The target was a DUF5085 family protein from Lactobacillaceae.

Target sequence: MVGYEQAITEKNVIEYKCIADMDMMNEAFQDFAQTIKDAGYTPVKSIFYANGGEIDQTENIPLQIFVPVAEDYHGKLPENFIYRSYFQIRHLLSVRVKGMTNLDFARGLEKLGQAVLETGDLEDPNTPTFFVFHELNGEIYTDISVGLQRRWED

Starting minibinder sequence: MRSVSVRIDDKKDGVIKVTVIDRGDKKKYFAKVTIYFDDNGKLVVEVEPSGGMSERIISILKFLFTALFPVLFQ

All structures and binding effects described here were computed, and none was measured.

The first candidate was Phe69→Asp, in the binder's helix, where the phenylalanine lay against target Ala33, Pro43 and Ile47. The substitution sharply reduced predicted affinity. The variant could not be docked reliably, so there were no new contacts to read, but a carboxylate would probably pay heavily for shedding its water among such nonpolar neighbours.

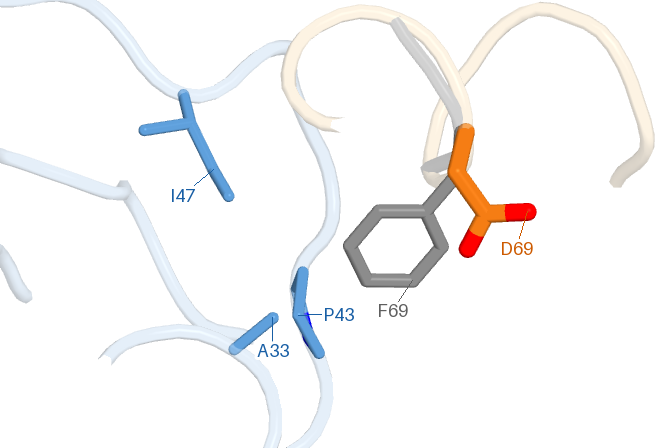
Phe69→Asp beside target Ala33, Pro43 and Ile47, with the old side chain gray, the new one orange and target residues blue. Throughout, dashed lines are the polar contacts of just the one model drawn; the text counts only contacts that most of the models share.

Phe63→Glu changed another aromatic on that helix, one nestled among target Met25, Asn26, Phe29, Tyr49 and Phe133. It would seem from the model that this left affinity lower. Glutamate still reached Met25, Asn26 and Phe29 but lost Tyr49 and Phe133, and the salt bridge from binder Arg23 to target Glu139 also went. A flexible, charged chain was presumably a poor substitute for a ring in this largely aromatic pocket.

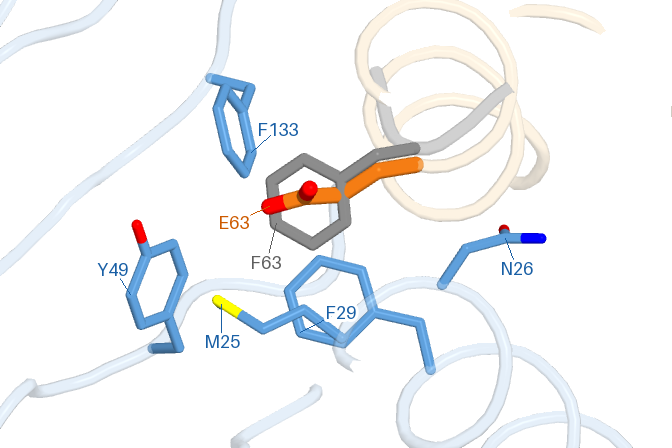
Phe63→Glu with target Met25, Asn26, Phe29, Tyr49 and Phe133.

Then there was Phe63→Tyr, which added a hydroxyl to the ring in that same pocket. It made no appreciable difference to predicted binding, and the starting design remained the incumbent. Tyrosine lost Tyr49 but kept the other neighbours, including Phe133. Together with the glutamate result, this suggested that the ring mattered more than the particular contact with Tyr49.

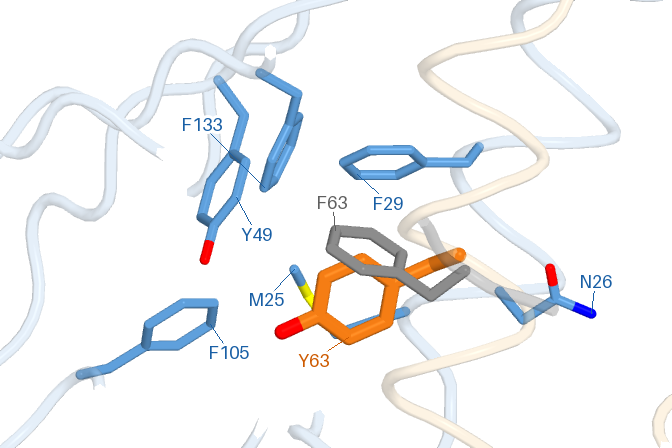
Phe63→Tyr with target Met25, Asn26, Phe29, Tyr49, Phe105 and Phe133.

Phe69→Val put a small, branched hydrocarbon in place of the ring facing target Ala33, Pro43 and Ile47. Set against the incumbent, this variant was predicted to be a much weaker binder. As with aspartate, no dependable binding mode emerged. Charge could therefore not be the whole story at this position: both replacements were short and mediocre in helices, and the patch probably needed the reach and breadth of phenylalanine.

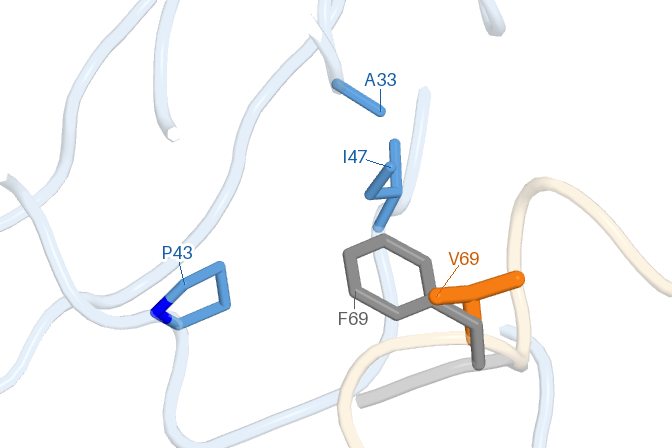
Phe69→Val with target Ala33, Pro43 and Ile47.

One residue earlier, Leu68→Phe enlarged a side chain that rested on target Phe133, His134 and Ile140. With this mutation, computed affinity fell steeply. The ring kept those partners and added Glu135, while binder Arg23 lost its salt bridge to target Glu139 and binder Asn40 its hydrogen bond to target Gln34. A rigid ring may have been too bulky for a space that leucine already filled.

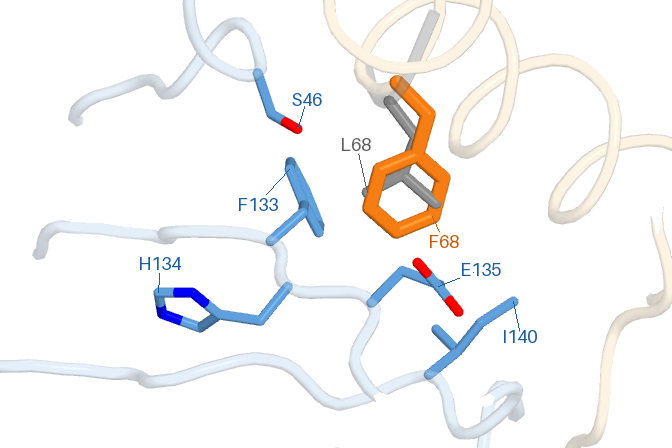
Leu68→Phe with target Ser46, Phe133, His134, Glu135 and Ile140.

Pro70→Met replaced a proline near the end of the helix that sat against target loop residues Pro43, Lys45 and Ser46. The substitution greatly reduced predicted affinity, and the model could no longer place the binder with any certainty. Proline constrains the backbone while offering a compact nonpolar surface, and a long, mobile methionine would probably have reproduced neither property.

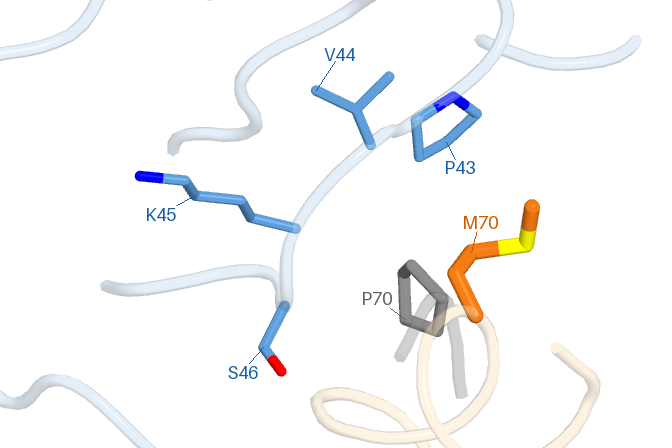
Pro70→Met with target Pro43, Val44, Lys45 and Ser46.

In the binder's fourth strand, Leu43→Phe altered a residue that only grazed target Gln30 and Ala33. This appeared to leave predicted affinity where it was. Phenylalanine settled more fully against both and made a backbone hydrogen bond to target Gln34, but other hydrogen bonds were reshuffled, including the loss of one from binder Thr66 to target Asn26. The gains and losses at this edge may simply have cancelled.

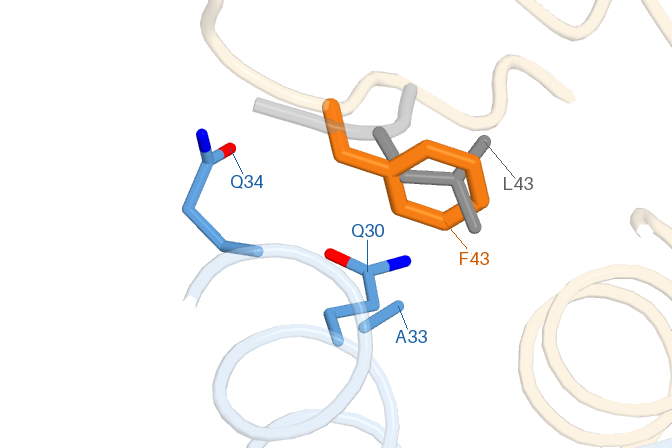
Leu43→Phe with target Gln30, Ala33 and Gln34.

Consider next Ala67→Trp. The binder's alanine was tucked against target Phe29 and Phe133, and its backbone was hydrogen-bonded to that of target Ile47. The mutation badly hurt predicted binding, leaving no trustworthy structure of the complex. Where two backbones approach so closely there is little spare room, and an indole would most likely have forced the helix away.

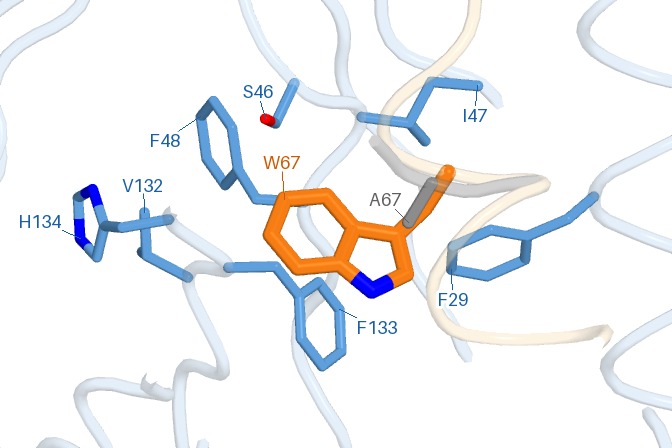
Ala67→Trp, overlaid on the earlier design's pose, with target Phe29, Ser46, Ile47, Phe48, Val132, Phe133 and His134.

Lys62→Ala trimmed a helix residue that just brushed target Asn26. Compared with the incumbent, the variant was computed to be an equivalent binder, and it was not kept. Alanine made the same glancing contact, so the lysine's length and charge apparently contributed little.

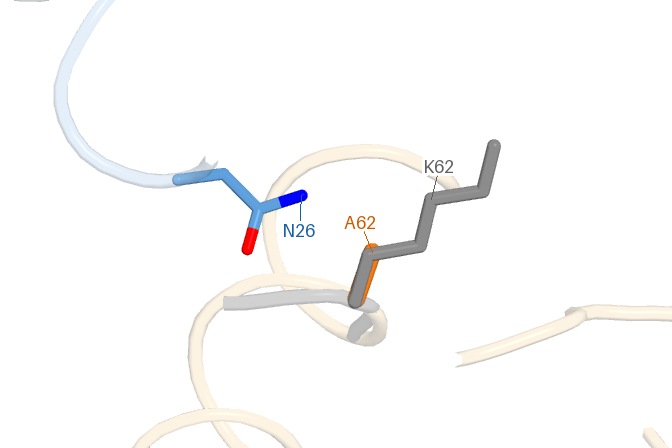
Lys62→Ala with target Asn26.

Val6→Leu lay in the binder's first strand, where valine touched target Gly138 and Ile140 and shared a backbone hydrogen bond with Gly138. With this mutation predicted affinity rose, and the variant became the incumbent. Leucine kept the same partners, while binder Met1 came onto target Met100 and binder Lys42 gained a backbone hydrogen bond to target Gln34. The longer side chain may have filled the space beside the target's loop more snugly, although its own contacts did not show why it did better.

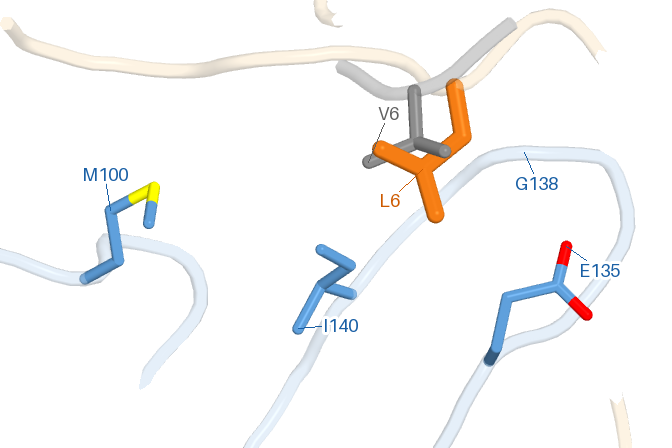
Val6→Leu with target Met100, Glu135, Gly138 and Ile140.

On the Leu6 background, Pro70→Gly removed the ring that lay along target Pro43, Lys45 and Ser46. The substitution reduced predicted affinity by a wide margin. Glycine only skimmed Pro43 and Lys45, and the contacts recently gained by binder Met1 and Lys42 disappeared. Since both a longer and a smaller residue had fared badly, proline's particular shape and stiffness seemed to be what suited this loop.

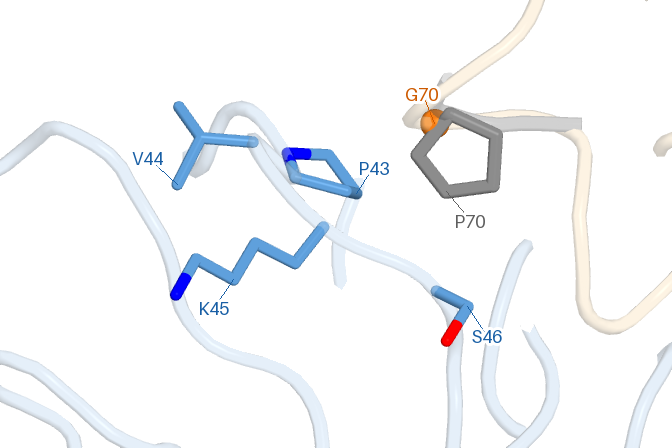
Pro70→Gly with target Pro43, Val44, Lys45 and Ser46.

Near the binder's amino terminus, Arg2→Leu took the charge from a residue in only marginal contact with target Gly99 and Asp104. It would seem that this left modelled affinity lower. Leucine lay against target Met100, but binder Met1 lost its place there, so one nonpolar contact merely replaced another. Arginine may also have felt a useful attraction to Asp104, even without a steady salt bridge.

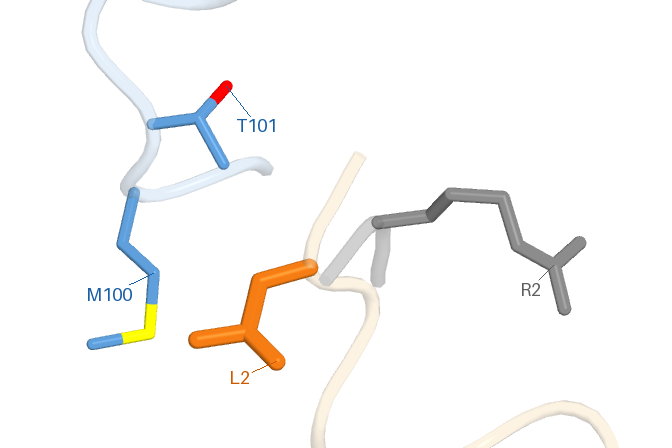
Arg2→Leu with target Met100 and Thr101.

Lys62→Thr brought us back to the lysine at the fringe of target Asn26. It did not noticeably change predicted binding, and lysine stayed. Threonine made firmer contact with Asn26, and the hydrogen bond to that residue came from the backbone of binder Ser59 instead of from Thr66. As with alanine, the position looked peripheral and tolerant.

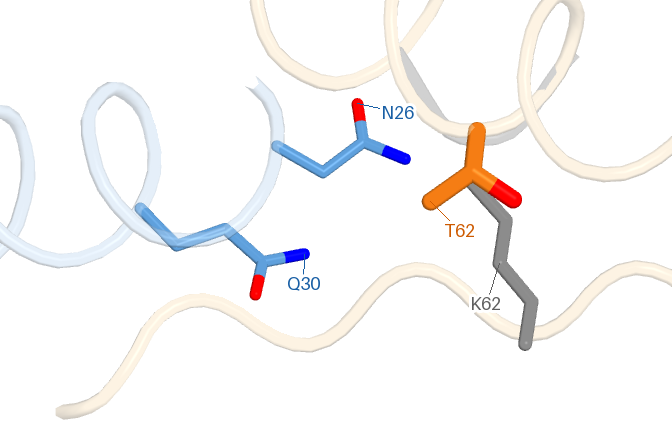
Lys62→Thr with target Asn26 and Gln30.

Lys26→Gly fell in a binder loop, where the lysine had no consistent contact with the target. Set against the incumbent, this variant was predicted to be a stronger binder, and it was carried forward with Leu6. Glycine made no steady contact either. Elsewhere, binder Arg2 formed a salt bridge with target Asp104, and both Arg2 and Val4 closed onto target Gly99, while the Met1 contact with target Met100 and the Arg23 bridge to target Glu139 were lost. Glycine may have eased a turn and let the first strand seat differently, but any such effect was indirect.

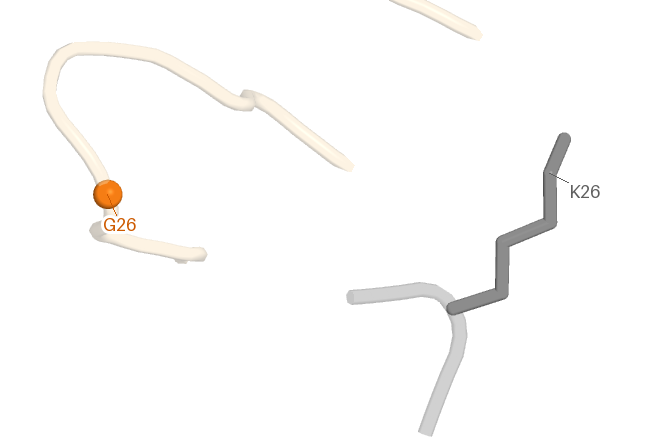
Lys26→Gly, with the earlier binder overlaid on the variant's pose and no target residue near enough to draw.

In the new incumbent, binder Leu6 touched target Glu135, Gly138 and Ile140, and Leu6→Ala cut it back to a methyl group. With this mutation, computed affinity dropped sharply. Alanine kept the backbone hydrogen bond to Gly138 and the contact with Ile140 but no longer nestled against Glu135 or Gly138. The backbone pairing was apparently not enough without a side chain to fill the space beside it.

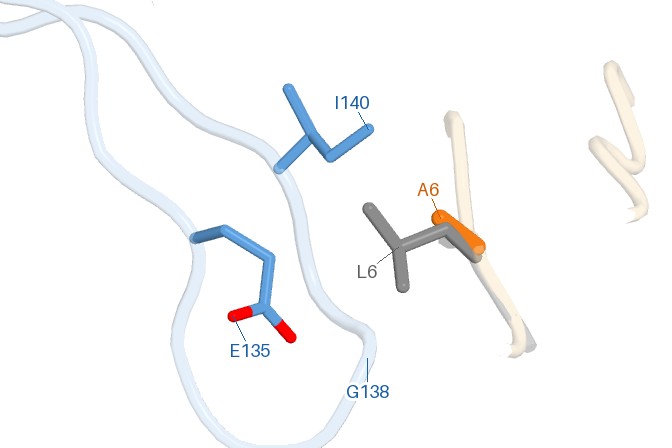
Leu6→Ala with target Glu135, Gly138 and Ile140.

Thr66→Phe replaced a helix residue that hydrogen-bonded to target Asn26 and Gln30 and leaned on Phe29 and Gln30. The substitution was essentially neutral for predicted affinity and was not retained. The ring gave up the hydrogen bonds but lay against the same residues, and binder Lys42 and Leu43 picked up interactions with target Gln30. Added surface contact plausibly made up for the lost polar bonds.

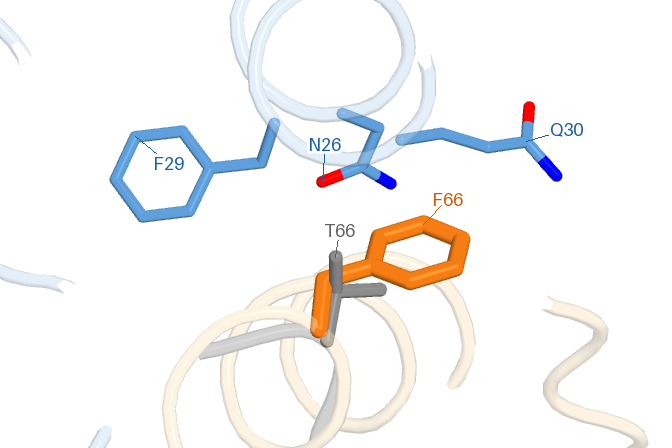
Thr66→Phe with target Asn26, Phe29 and Gln30.

Arg2→Tyr changed an arginine that by now rested on target Gly99 and was salt-bridged to Asp104. The model suggested that this left affinity far lower. Tyrosine made only fleeting contact with target Lys98, Gly99, Met100 and Asp104, and binder Asp22 and Phe65 lost touch with target Met100 and Ile140, respectively. Neither leucine nor tyrosine could offer Asp104 a positive charge, and the larger penalty here was consistent with an established salt bridge having been broken.

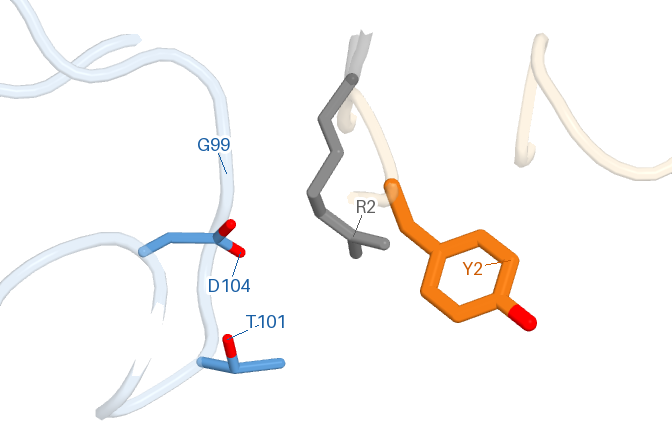
Arg2→Tyr with target Gly99, Thr101 and Asp104.

Leu68→Phe came up again, now alongside Leu6 and Gly26, with the leucine still against target Phe133, His134 and Ile140. It severely hurt predicted binding. The ring again added Glu135, and binder Ile57 gained target Thr101, with no interactions lost. The contacts thus did not explain the penalty, and the losses seen earlier could not be its general cause. A poor steric fit remained the likeliest reading on both backgrounds.

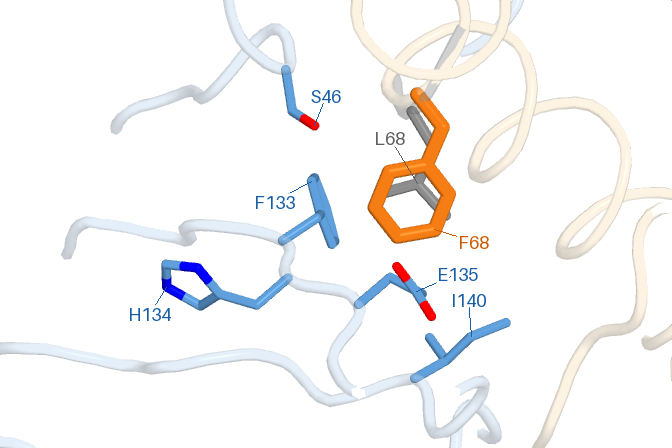
Leu68→Phe on the Leu6 and Gly26 background, with target Ser46, Phe133, His134, Glu135 and Ile140.

Leu6→Val restored the original residue at the position touching target Glu135, Gly138 and Ile140, while keeping Gly26. Against the incumbent, this variant was predicted to be a much weaker binder. Like alanine, valine held the backbone hydrogen bond and Ile140 but fell short of nestling against Glu135 and Gly138, and binder Asn40 lost its hydrogen bond to target Gln34. Leucine's extra reach seemed to matter with either residue at binder position 26.

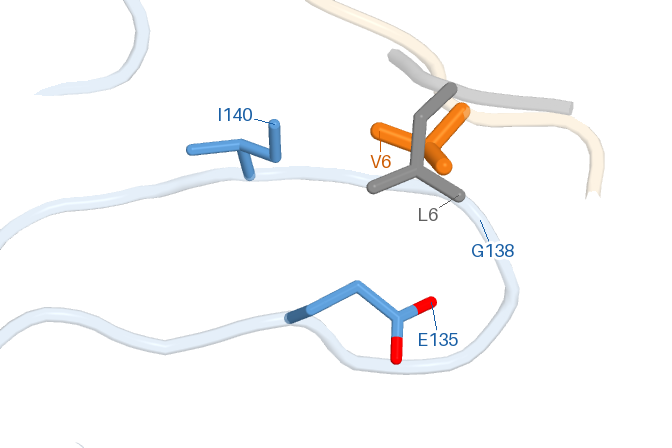
Leu6→Val with target Glu135, Gly138 and Ile140.

The best design therefore carried just Val6→Leu and Lys26→Gly. It was predicted to bind far better than the starting design, and its interface was modelled with confidence.

Final minibinder sequence: MRSVSLRIDDKKDGVIKVTVIDRGDGKKYFAKVTIYFDDNGKLVVEVEPSGGMSERIISILKFLFTALFPVLFQ

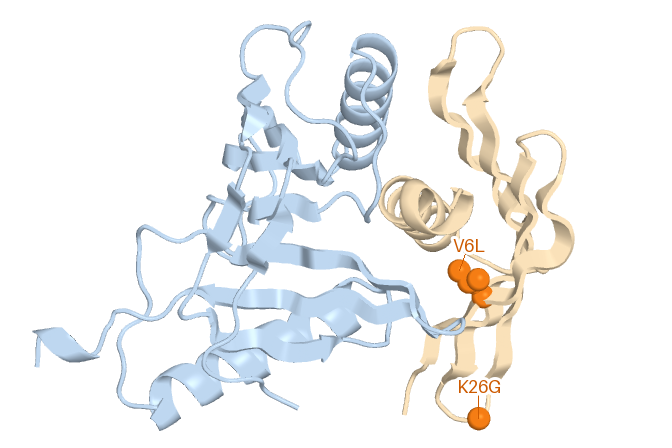
The whole final complex, with the target pale blue, the binder pale orange and the side chains that differ from the start as orange spheres.

What the predictions favored, above all, was a helix whose nonpolar side chains matched the target in size and shape. That meant an aromatic ring, phenylalanine or tyrosine, at binder position 63 by target Phe29 and Phe133; a small alanine at 67, where the backbone met target Ile47; and leucine at 68 against target Phe133, His134 and Ile140. It also meant phenylalanine at 69 over target Ala33, Pro43 and Ile47, and proline at 70 along the target's Pro43 to Ser46 loop.

The binder's first strand supplied a second anchor, with backbone hydrogen bonds from Val4 to target Ile140 and from Leu6 to target Gly138. There the predictions favored leucine at position 6, long enough to reach target Glu135, and a positively charged arginine at position 2 for target Asp104. Glycine was preferred to lysine at binder position 26, probably for its effect on the loop. Binder positions 43, 62 and 66 tolerated the replacements tried without benefiting from them. The changes to avoid, by these predictions, were acidic residues at 63 or 69, bulky rings at 67 or 68, shorter side chains at 6 or 69, and giving up Pro70 or Arg2.